# Side-chain changes in a minibinder for an NAD-binding domain

A lone tryptophan stood out among the residues of this binding site, on a strand in a surface built from strands, helices and loops. The target was an S-adenosyl-L-homocysteine hydrolase NAD binding domain-containing protein from Opisthokonta, possibly just one domain of it, and the binder had 73 residues.

Target sequence: MAASKPAFKVADIGLAEFGRKEIIIAENEMPGLMAMREKYGPSKPLKGARIAGCLHMTIQTAVLIETLVELGAEVQWSSCNIFSTQDHAAAAIAAAGVPVYAWKGETDEEYEWCIEQVS

Starting binder: QQFYFIYFRYKSEEAADVLFEAARRFVSPRTPVAFLIENGRAVIAFADTDDEDFEDELRRALRRKVRRFFRRR

Folding the sequences together gives this model.
Amino acid sequence: MAASKPAFKVADIGLAEFGRKEIIIAENEMPGLMAMREKYGPSKPLKGARIAGCLHMTIQTAVLIETLVELGAEVQWSSCNIFSTQDHAAAAIAAAGVPVYAWKGETDEEYEWCIEQVS
Amino acid sequence: QQFYFIYFRYKSEEAADVLFEAARRFVSPRTPVAFLIENGRAVIAFADTDDEDFEDELRRALRRKVRRFFRRR
Repeated sequence: MAASKPAFKVADIGLAEFGRKEIIIAENEMPGLMAMREKYGPSKPLKGARIAGCLHMTIQTAVLIETLVELGAEVQWSSCNIFSTQDHAAAAIAAAGVPVYAWKGETDEEYEWCIEQVS
Repeated sequence: QQFYFIYFRYKSEEAADVLFEAARRFVSPRTPVAFLIENGRAVIAFADTDDEDFEDELRRALRRKVRRFFRRR
């Protein structure tokens, strides 16, 4: 029986509430992205776009991801570094329904697997 | 790697411009950002550095990633 691609893979989905609180704080510190949500949110200019991101899965990246979703995009994400992921950020994004494949301490093989999921 | 990539399919130049604006607002003002459009797809790349002289290296890395990505699709 062939294994299917999971909807996400993170170190600990139980960190989602902590991650969400940190994202809310970070939104107040990233007014440029929040202004884009106000400017473009009603028109959804990214509706129909499919975005695969490969960037450090941090709280700041989570604000970027959720901005792209607010603008209408379908988003999938993997980390670009085996040690850079903030696991609570990855958990919060996964809990919000975005396919994310990232955790801190991936092996090189696991890192490549994560990238394959969003390709 | 110092280079980061966002790959997307889009149907309009306007959508690509909006995505580029998001990337620019995400990074610091001095972060090199490169944008490549080929075959109705776009990739945005940027470097984790303040050194604007890396633009050519960024563009070369972007073209290499775009070729690999689009060959598999």

Every structure and every effect on binding described here came from computation, not experiment.

The binder's first strand paired with a target strand through backbone hydrogen bonds, with binder Ile6 resting on that tryptophan, Trp77. The binder's first helix covered a largely hydrophobic surface nearby. Each trial changed the best binder so far, called the incumbent.

## Trial 1: Phe8Tyr and Phe69His

The model indicated that Phe8Tyr with Phe69His left the interface about as strong as before, so the incumbent stayed. On the first strand, Tyr8 kept the contact with target Ile51 and added Ala49. On the second helix, His69 lost the contact with target Ser119. The two effects may have cancelled, or both may have been small.

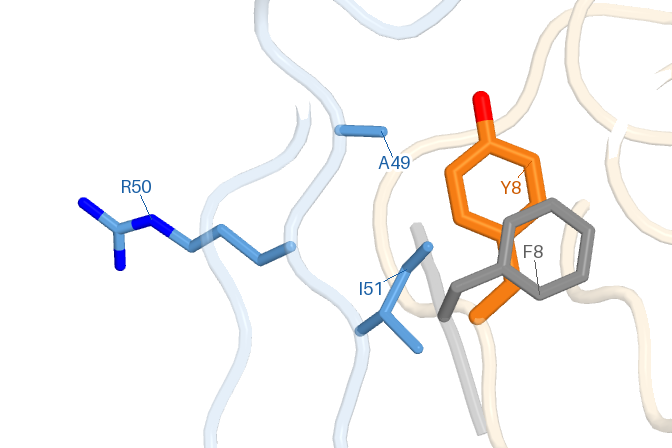
Phe8Tyr beside target Ala49, Arg50 and Ile51, with the old side chain gray, the new one orange and target residues blue. Dashes in these pictures mark polar contacts in a single prediction; some don't hold up in repeat predictions, and the text doesn't count them.

## Trial 2: Phe46Ile

In the Phe46Ile variant, the predicted interaction was strengthened, and this design became the incumbent. Phe46, on the third strand, had leaned on target Leu55, whereas isoleucine made no steady contact. Binder Phe69 also lost its contact with target Ser119. These losses did not explain the gain.

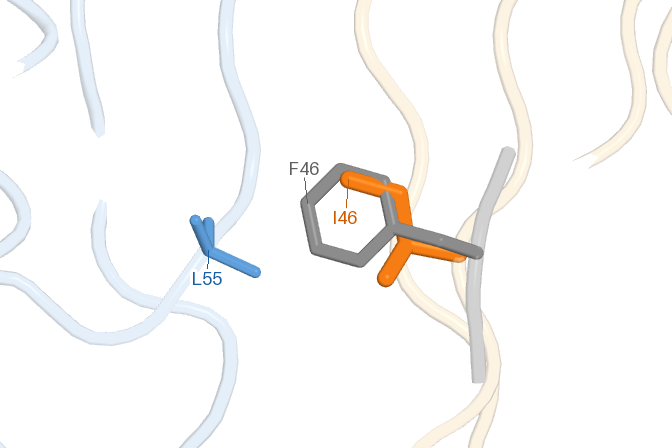
Phe46Ile near target Leu55.

## Trial 3: Phe8Ile

Compared with the incumbent, Phe8Ile produced equivalent predicted binding and was not kept. Isoleucine lay against target Ile51 just as phenylalanine had, suggesting that this hydrophobic contact did not require an aromatic ring.

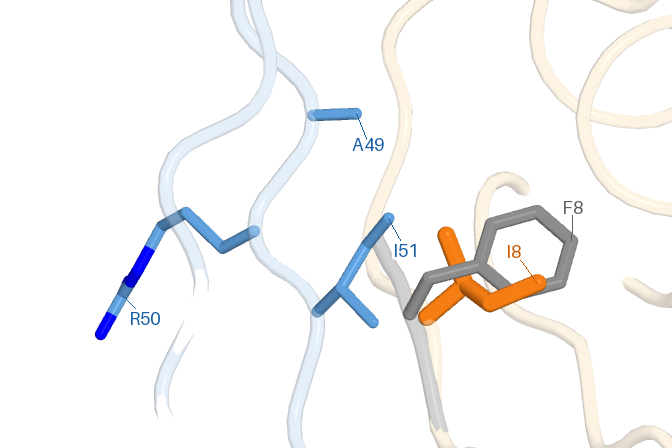
Phe8Ile with target Ala49, Arg50 and Ile51.

## Trial 4: Tyr4His and Phe35Met

With Tyr4His and Phe35Met, the computed affinity rose, and both were carried forward. On the first strand, histidine's smaller ring still touched target Leu55, His56 and Cys80, but lacked tyrosine's hydrogen bond to His56. Position 35, on the second strand, had no steady target contact before or after. The contacts offered no clear explanation, and neither change could be credited alone.

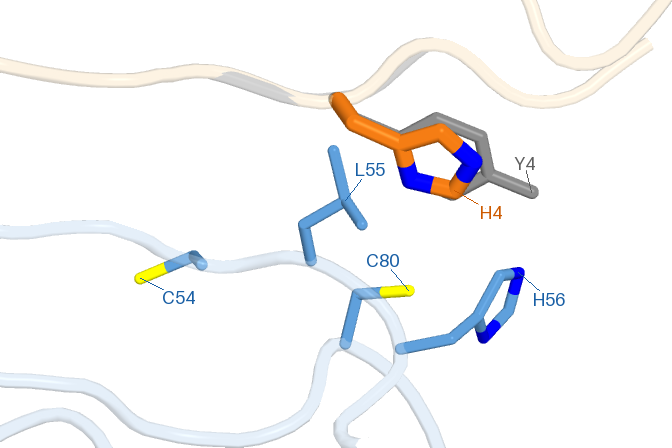
Tyr4His among target Cys54, Leu55, His56 and Cys80.

## Trial 5: Ile6Glu and Arg9Gln

The Ile6Glu and Arg9Gln changes hurt predicted binding and were dropped. Glu6 lost isoleucine's packing against target Trp77 and only grazed Ala52. Gln9 removed a positive charge close to target Arg50, normally a relief, but the backbone hydrogen bond to that residue disappeared too. Either loss could have loosened the first strand.

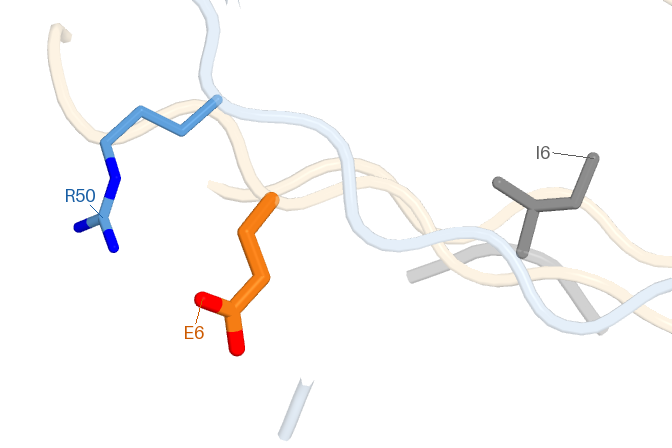
Ile6Glu with target Arg50, the old binder laid onto the new pose.

## Trial 6: Ala15Ser and Ile46Leu

According to the model, Ala15Ser with Ile46Leu left binding essentially unchanged, and neither was adopted. Ala15, on the first helix, had brushed target Pro45 and Leu46, while serine formed a hydrogen bond to the Pro45 backbone. Leu46 on the binder lost isoleucine's marginal contact with target Leu55. A new hydrogen bond often gains little because it replaces bonds to water.

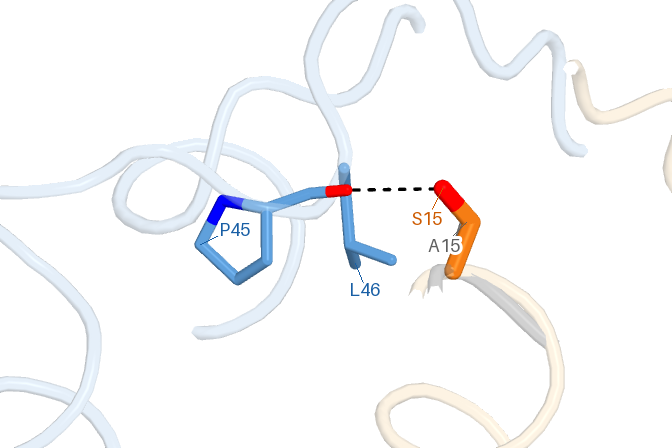
Ala15Ser beside target Pro45 and Leu46.

## Trial 7: Phe5Pro

In the Phe5Pro variant, the modelled interaction was weakened, so the incumbent stood. Proline retained this first-strand position's backbone hydrogen bond with target Cys54 and even added packing there. The cost may instead have come from proline's restricted backbone and missing amide hydrogen, both awkward in a sheet.

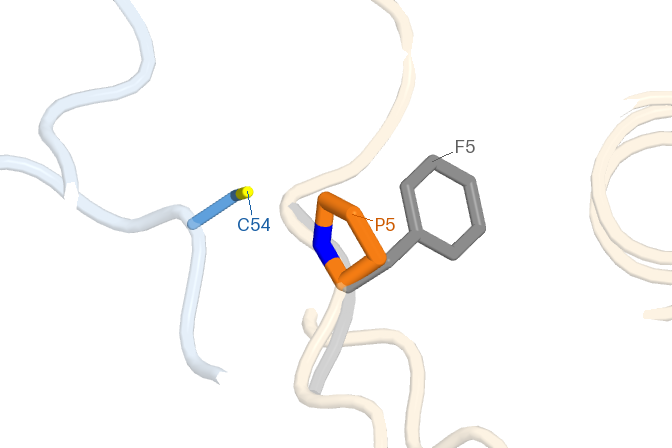
Phe5Pro next to target Cys54.

## Trial 8: Ala22Phe and Arg25Gln

Against the incumbent, Ala22Phe with Arg25Gln produced far looser predicted binding, and both first-helix changes were discarded. Ala22 had touched only target Met36, but phenylalanine also reached Leu33, Leu64, Thr67 and Leu68. Gln25 stayed against target Gly32 and Met36 and added Leu33, yet lost arginine's hydrogen bond to the Gly32 backbone.

Elsewhere, binder Leu19 traded target Leu68 for Leu46, and binder Glu21 gained a salt bridge to target Lys39. Binder His4 and Phe26 lost target Cys80 and Thr61, respectively. The bulky ring may have shifted the helix, although its effect was not isolated.

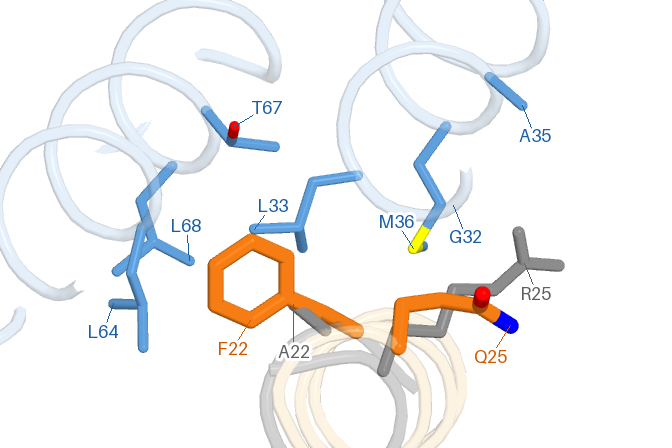
Ala22Phe and Arg25Gln with target residues including Gly32, Leu33, Met36, Leu64 and Leu68.

## Trial 9: Phe5Met

With Phe5Met, the expected affinity stayed where it was, as did the incumbent. The backbone hydrogen bond with target Cys54 persisted. Taken with the proline result, this suggested that backbone geometry mattered more here than a particular side chain.

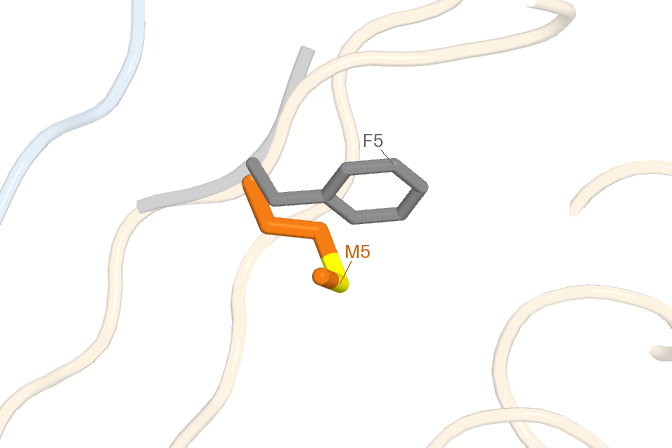
Phe5Met, with no target residue close enough to draw.

## Trial 10: Ile6Asp and Val18Asp

The Ile6Asp and Val18Asp changes severely hurt predicted binding and were rejected. Ile6 had rested on target Trp77, and first-helix Val18 on target Tyr40, Pro45 and Leu46. The variant could not be placed reliably, leaving its contacts unknown. Burying carboxylates against hydrophobic surfaces is costly, a plausible problem at either position.

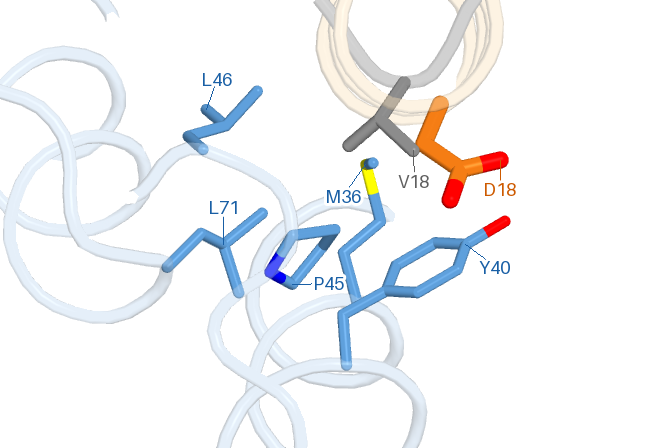
Val18Asp laid onto the earlier design's pose, near target Met36, Tyr40, Pro45, Leu46 and Leu71.

## Trial 11: Ala15Gly

The model found that Ala15Gly left the strength of the interface intact, and alanine was retained. Both residues only skimmed target Pro45 and Leu46, so the methyl group apparently contributed little.

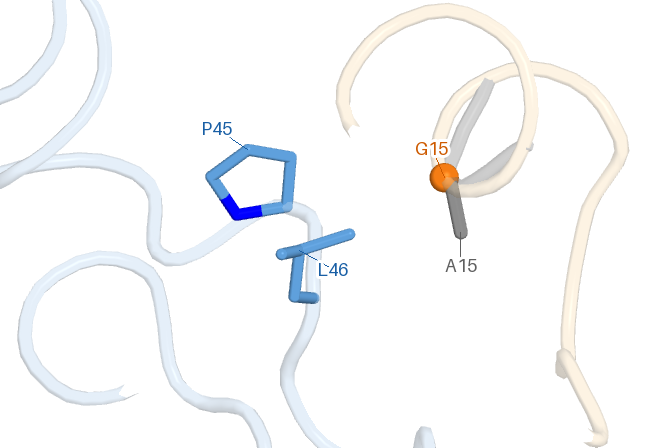
Ala15Gly beside target Pro45 and Leu46.

## Trial 12: Gln2His and Arg71Ala

In the variant carrying Gln2His and Arg71Ala, the computed interaction was preserved, and the incumbent remained. His2, in the opening loop, lost glutamine's hydrogen bond to the backbone of target Cys80, which therefore seemed dispensable. Position 71, on the second helix, had no steady target contact in either form.

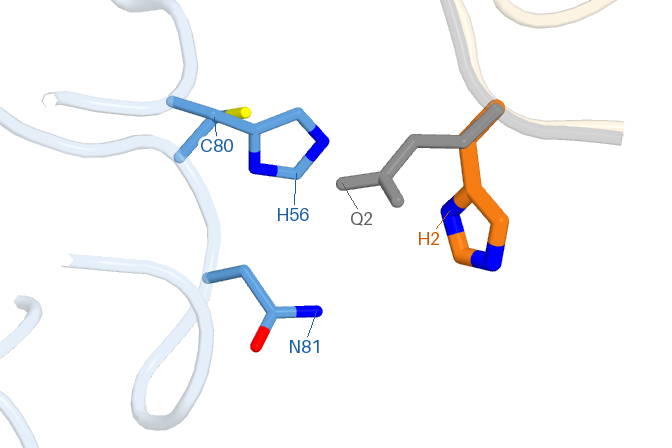
Gln2His near target His56, Cys80 and Asn81.

## Trial 13: Phe8Ile

Compared with an incumbent now carrying His4 and Met35, Phe8Ile produced tighter predicted binding and was adopted. Isoleucine touched target Ala49 as well as Ile51. Target Lys39 gained a salt bridge with binder Glu21, though it also lay near the like charge of binder Arg25.

The same change had been neutral in trial 3, so its value may have depended on the surrounding sequence. Reaching target Ala49 was probably not the whole explanation, since binder Tyr8 had done that too.

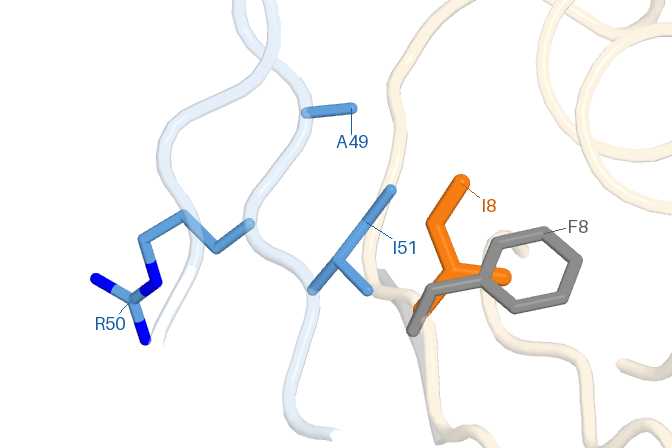
Phe8Ile alongside target Ala49, Arg50 and Ile51.

## Trial 14: Val18Trp

With Val18Trp, the predicted affinity fell, and valine stayed. Tryptophan kept the contacts with target Tyr40, Pro45 and Leu46 and added Met36. However, binder Glu21 lost its salt bridge to target Lys39 and its hydrogen bond to Tyr40, while binder Glu14 left target Pro45. The large indole seemed to gain contact at its neighbors' expense.

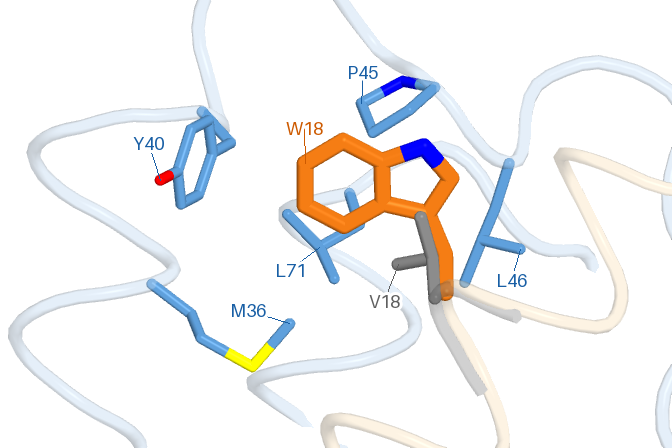
Val18Trp among target Met36, Tyr40, Pro45, Leu46 and Leu71.

## Trial 15: Ile8Gln and Phe26Tyr

The Ile8Gln and Phe26Tyr changes greatly hurt modelled binding and were not kept. Gln8 still touched target Ala49 and Ile51. On the first helix, Tyr26 occupied phenylalanine's pocket of target Met30, Leu33, Leu55, Gln60, Thr61 and Leu64, adding a hydrogen bond to Thr61. Binder Glu14 lost target Pro45. Both changes put polar groups in mostly nonpolar surroundings, where shedding water may have cost more than one hydrogen bond repaid.

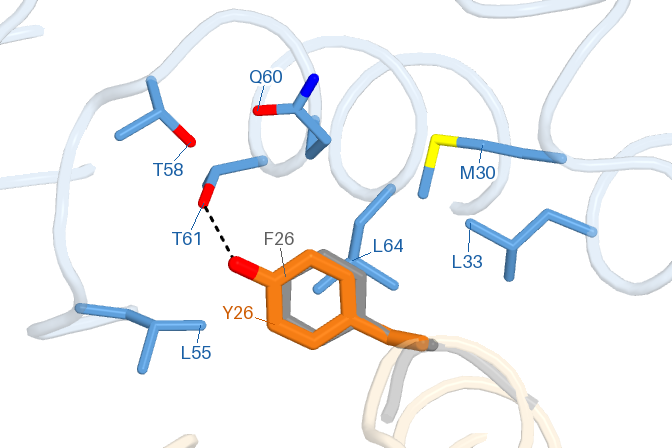
Phe26Tyr with target residues including Met30, Leu33, Leu55, Thr61 and Leu64.

## Trial 16: Ile6Phe and Phe26Tyr

In the model, Ile6Phe with Phe26Tyr greatly weakened the interface, and the incumbent held. Phe6 stayed on target Trp77 but exchanged Gly53 for Leu64. Tyr26 again kept its pocket contacts and bonded to target Thr61, and binder Glu14 again lost target Pro45. Two large losses sharing Phe26Tyr cast suspicion on its hydroxyl, though that change was never tested alone.

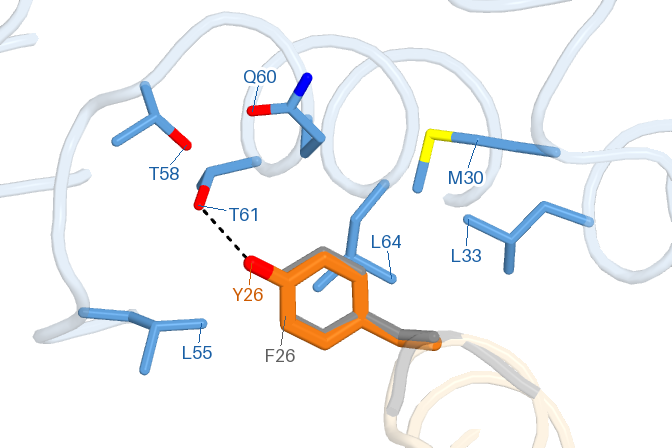
Phe26Tyr amid target residues including Leu33, Leu55, Gln60, Thr61 and Leu64.

## Trial 17: Val66Ala

In the Val66Ala variant, the predicted interaction was strengthened, making it the incumbent. Neither residue at this second-helix position made steady target contact. Binder Arg72 gained packing against target Ser119, while binder Tyr7 lost packing against target Ala52. The smaller side chain may have let the helix settle differently, but the contacts did not establish a cause.

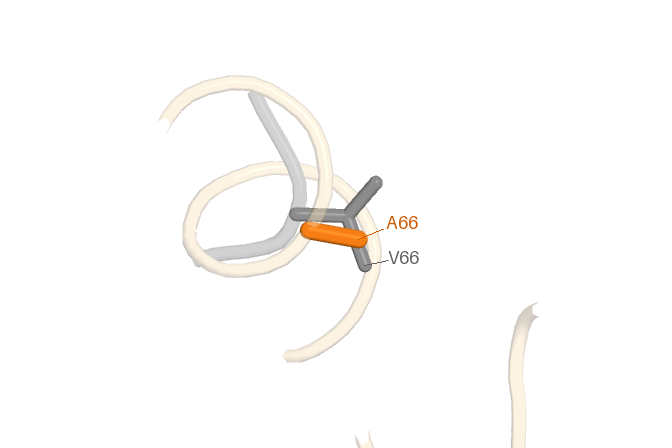
Val66Ala, with no target residue near enough to show.

## The resulting design

The best design was that of trial 17, combining Tyr4His, Phe8Ile, Phe35Met, Phe46Ile and Val66Ala. It ranked far above the start in predicted binding, and its interface was modelled with confidence.

Final binder: QQFHFIYIRYKSEEAADVLFEAARRFVSPRTPVAMLIENGRAVIAIADTDDEDFEDELRRALRRKARRFFRRR

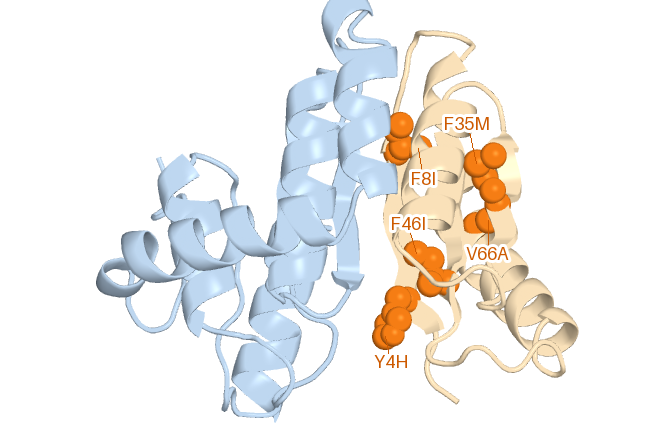
The whole final complex, with the target pale blue, the binder pale orange and side chains differing from the start as orange spheres.

## What this target wants from a binder

The predictions favored a first strand whose positions 5, 7 and 9 paired with the backbones of target Cys54, Ala52 and Arg50. Position 5 accepted phenylalanine or methionine. The preferred strand placed hydrophobic Ile6 against target Trp77, Ile8 against target Ala49 and Ile51, and the His4 ring against target Leu55, His56 and Cys80.

On the binder's first helix, they favored compact, nonpolar Val18 and Ala22, with Phe26 filling the largely hydrophobic pocket. Binder Glu21 supplied polar contacts to target Lys39 and Tyr40, and binder Arg25 to the backbone of target Gly32. Position 15 tolerated several small residues, while the smaller Ile46 and Ala66 helped without steady target contact.

The predictions argued against proline at binder position 5 and tryptophan at 18. Paired changes also warned, less conclusively, against negative charge at 6 or 18, bulk at 22, and polar groups at 8 or 26. Overall, they favored side chains matched to the site in size and polarity over those that simply made more contacts.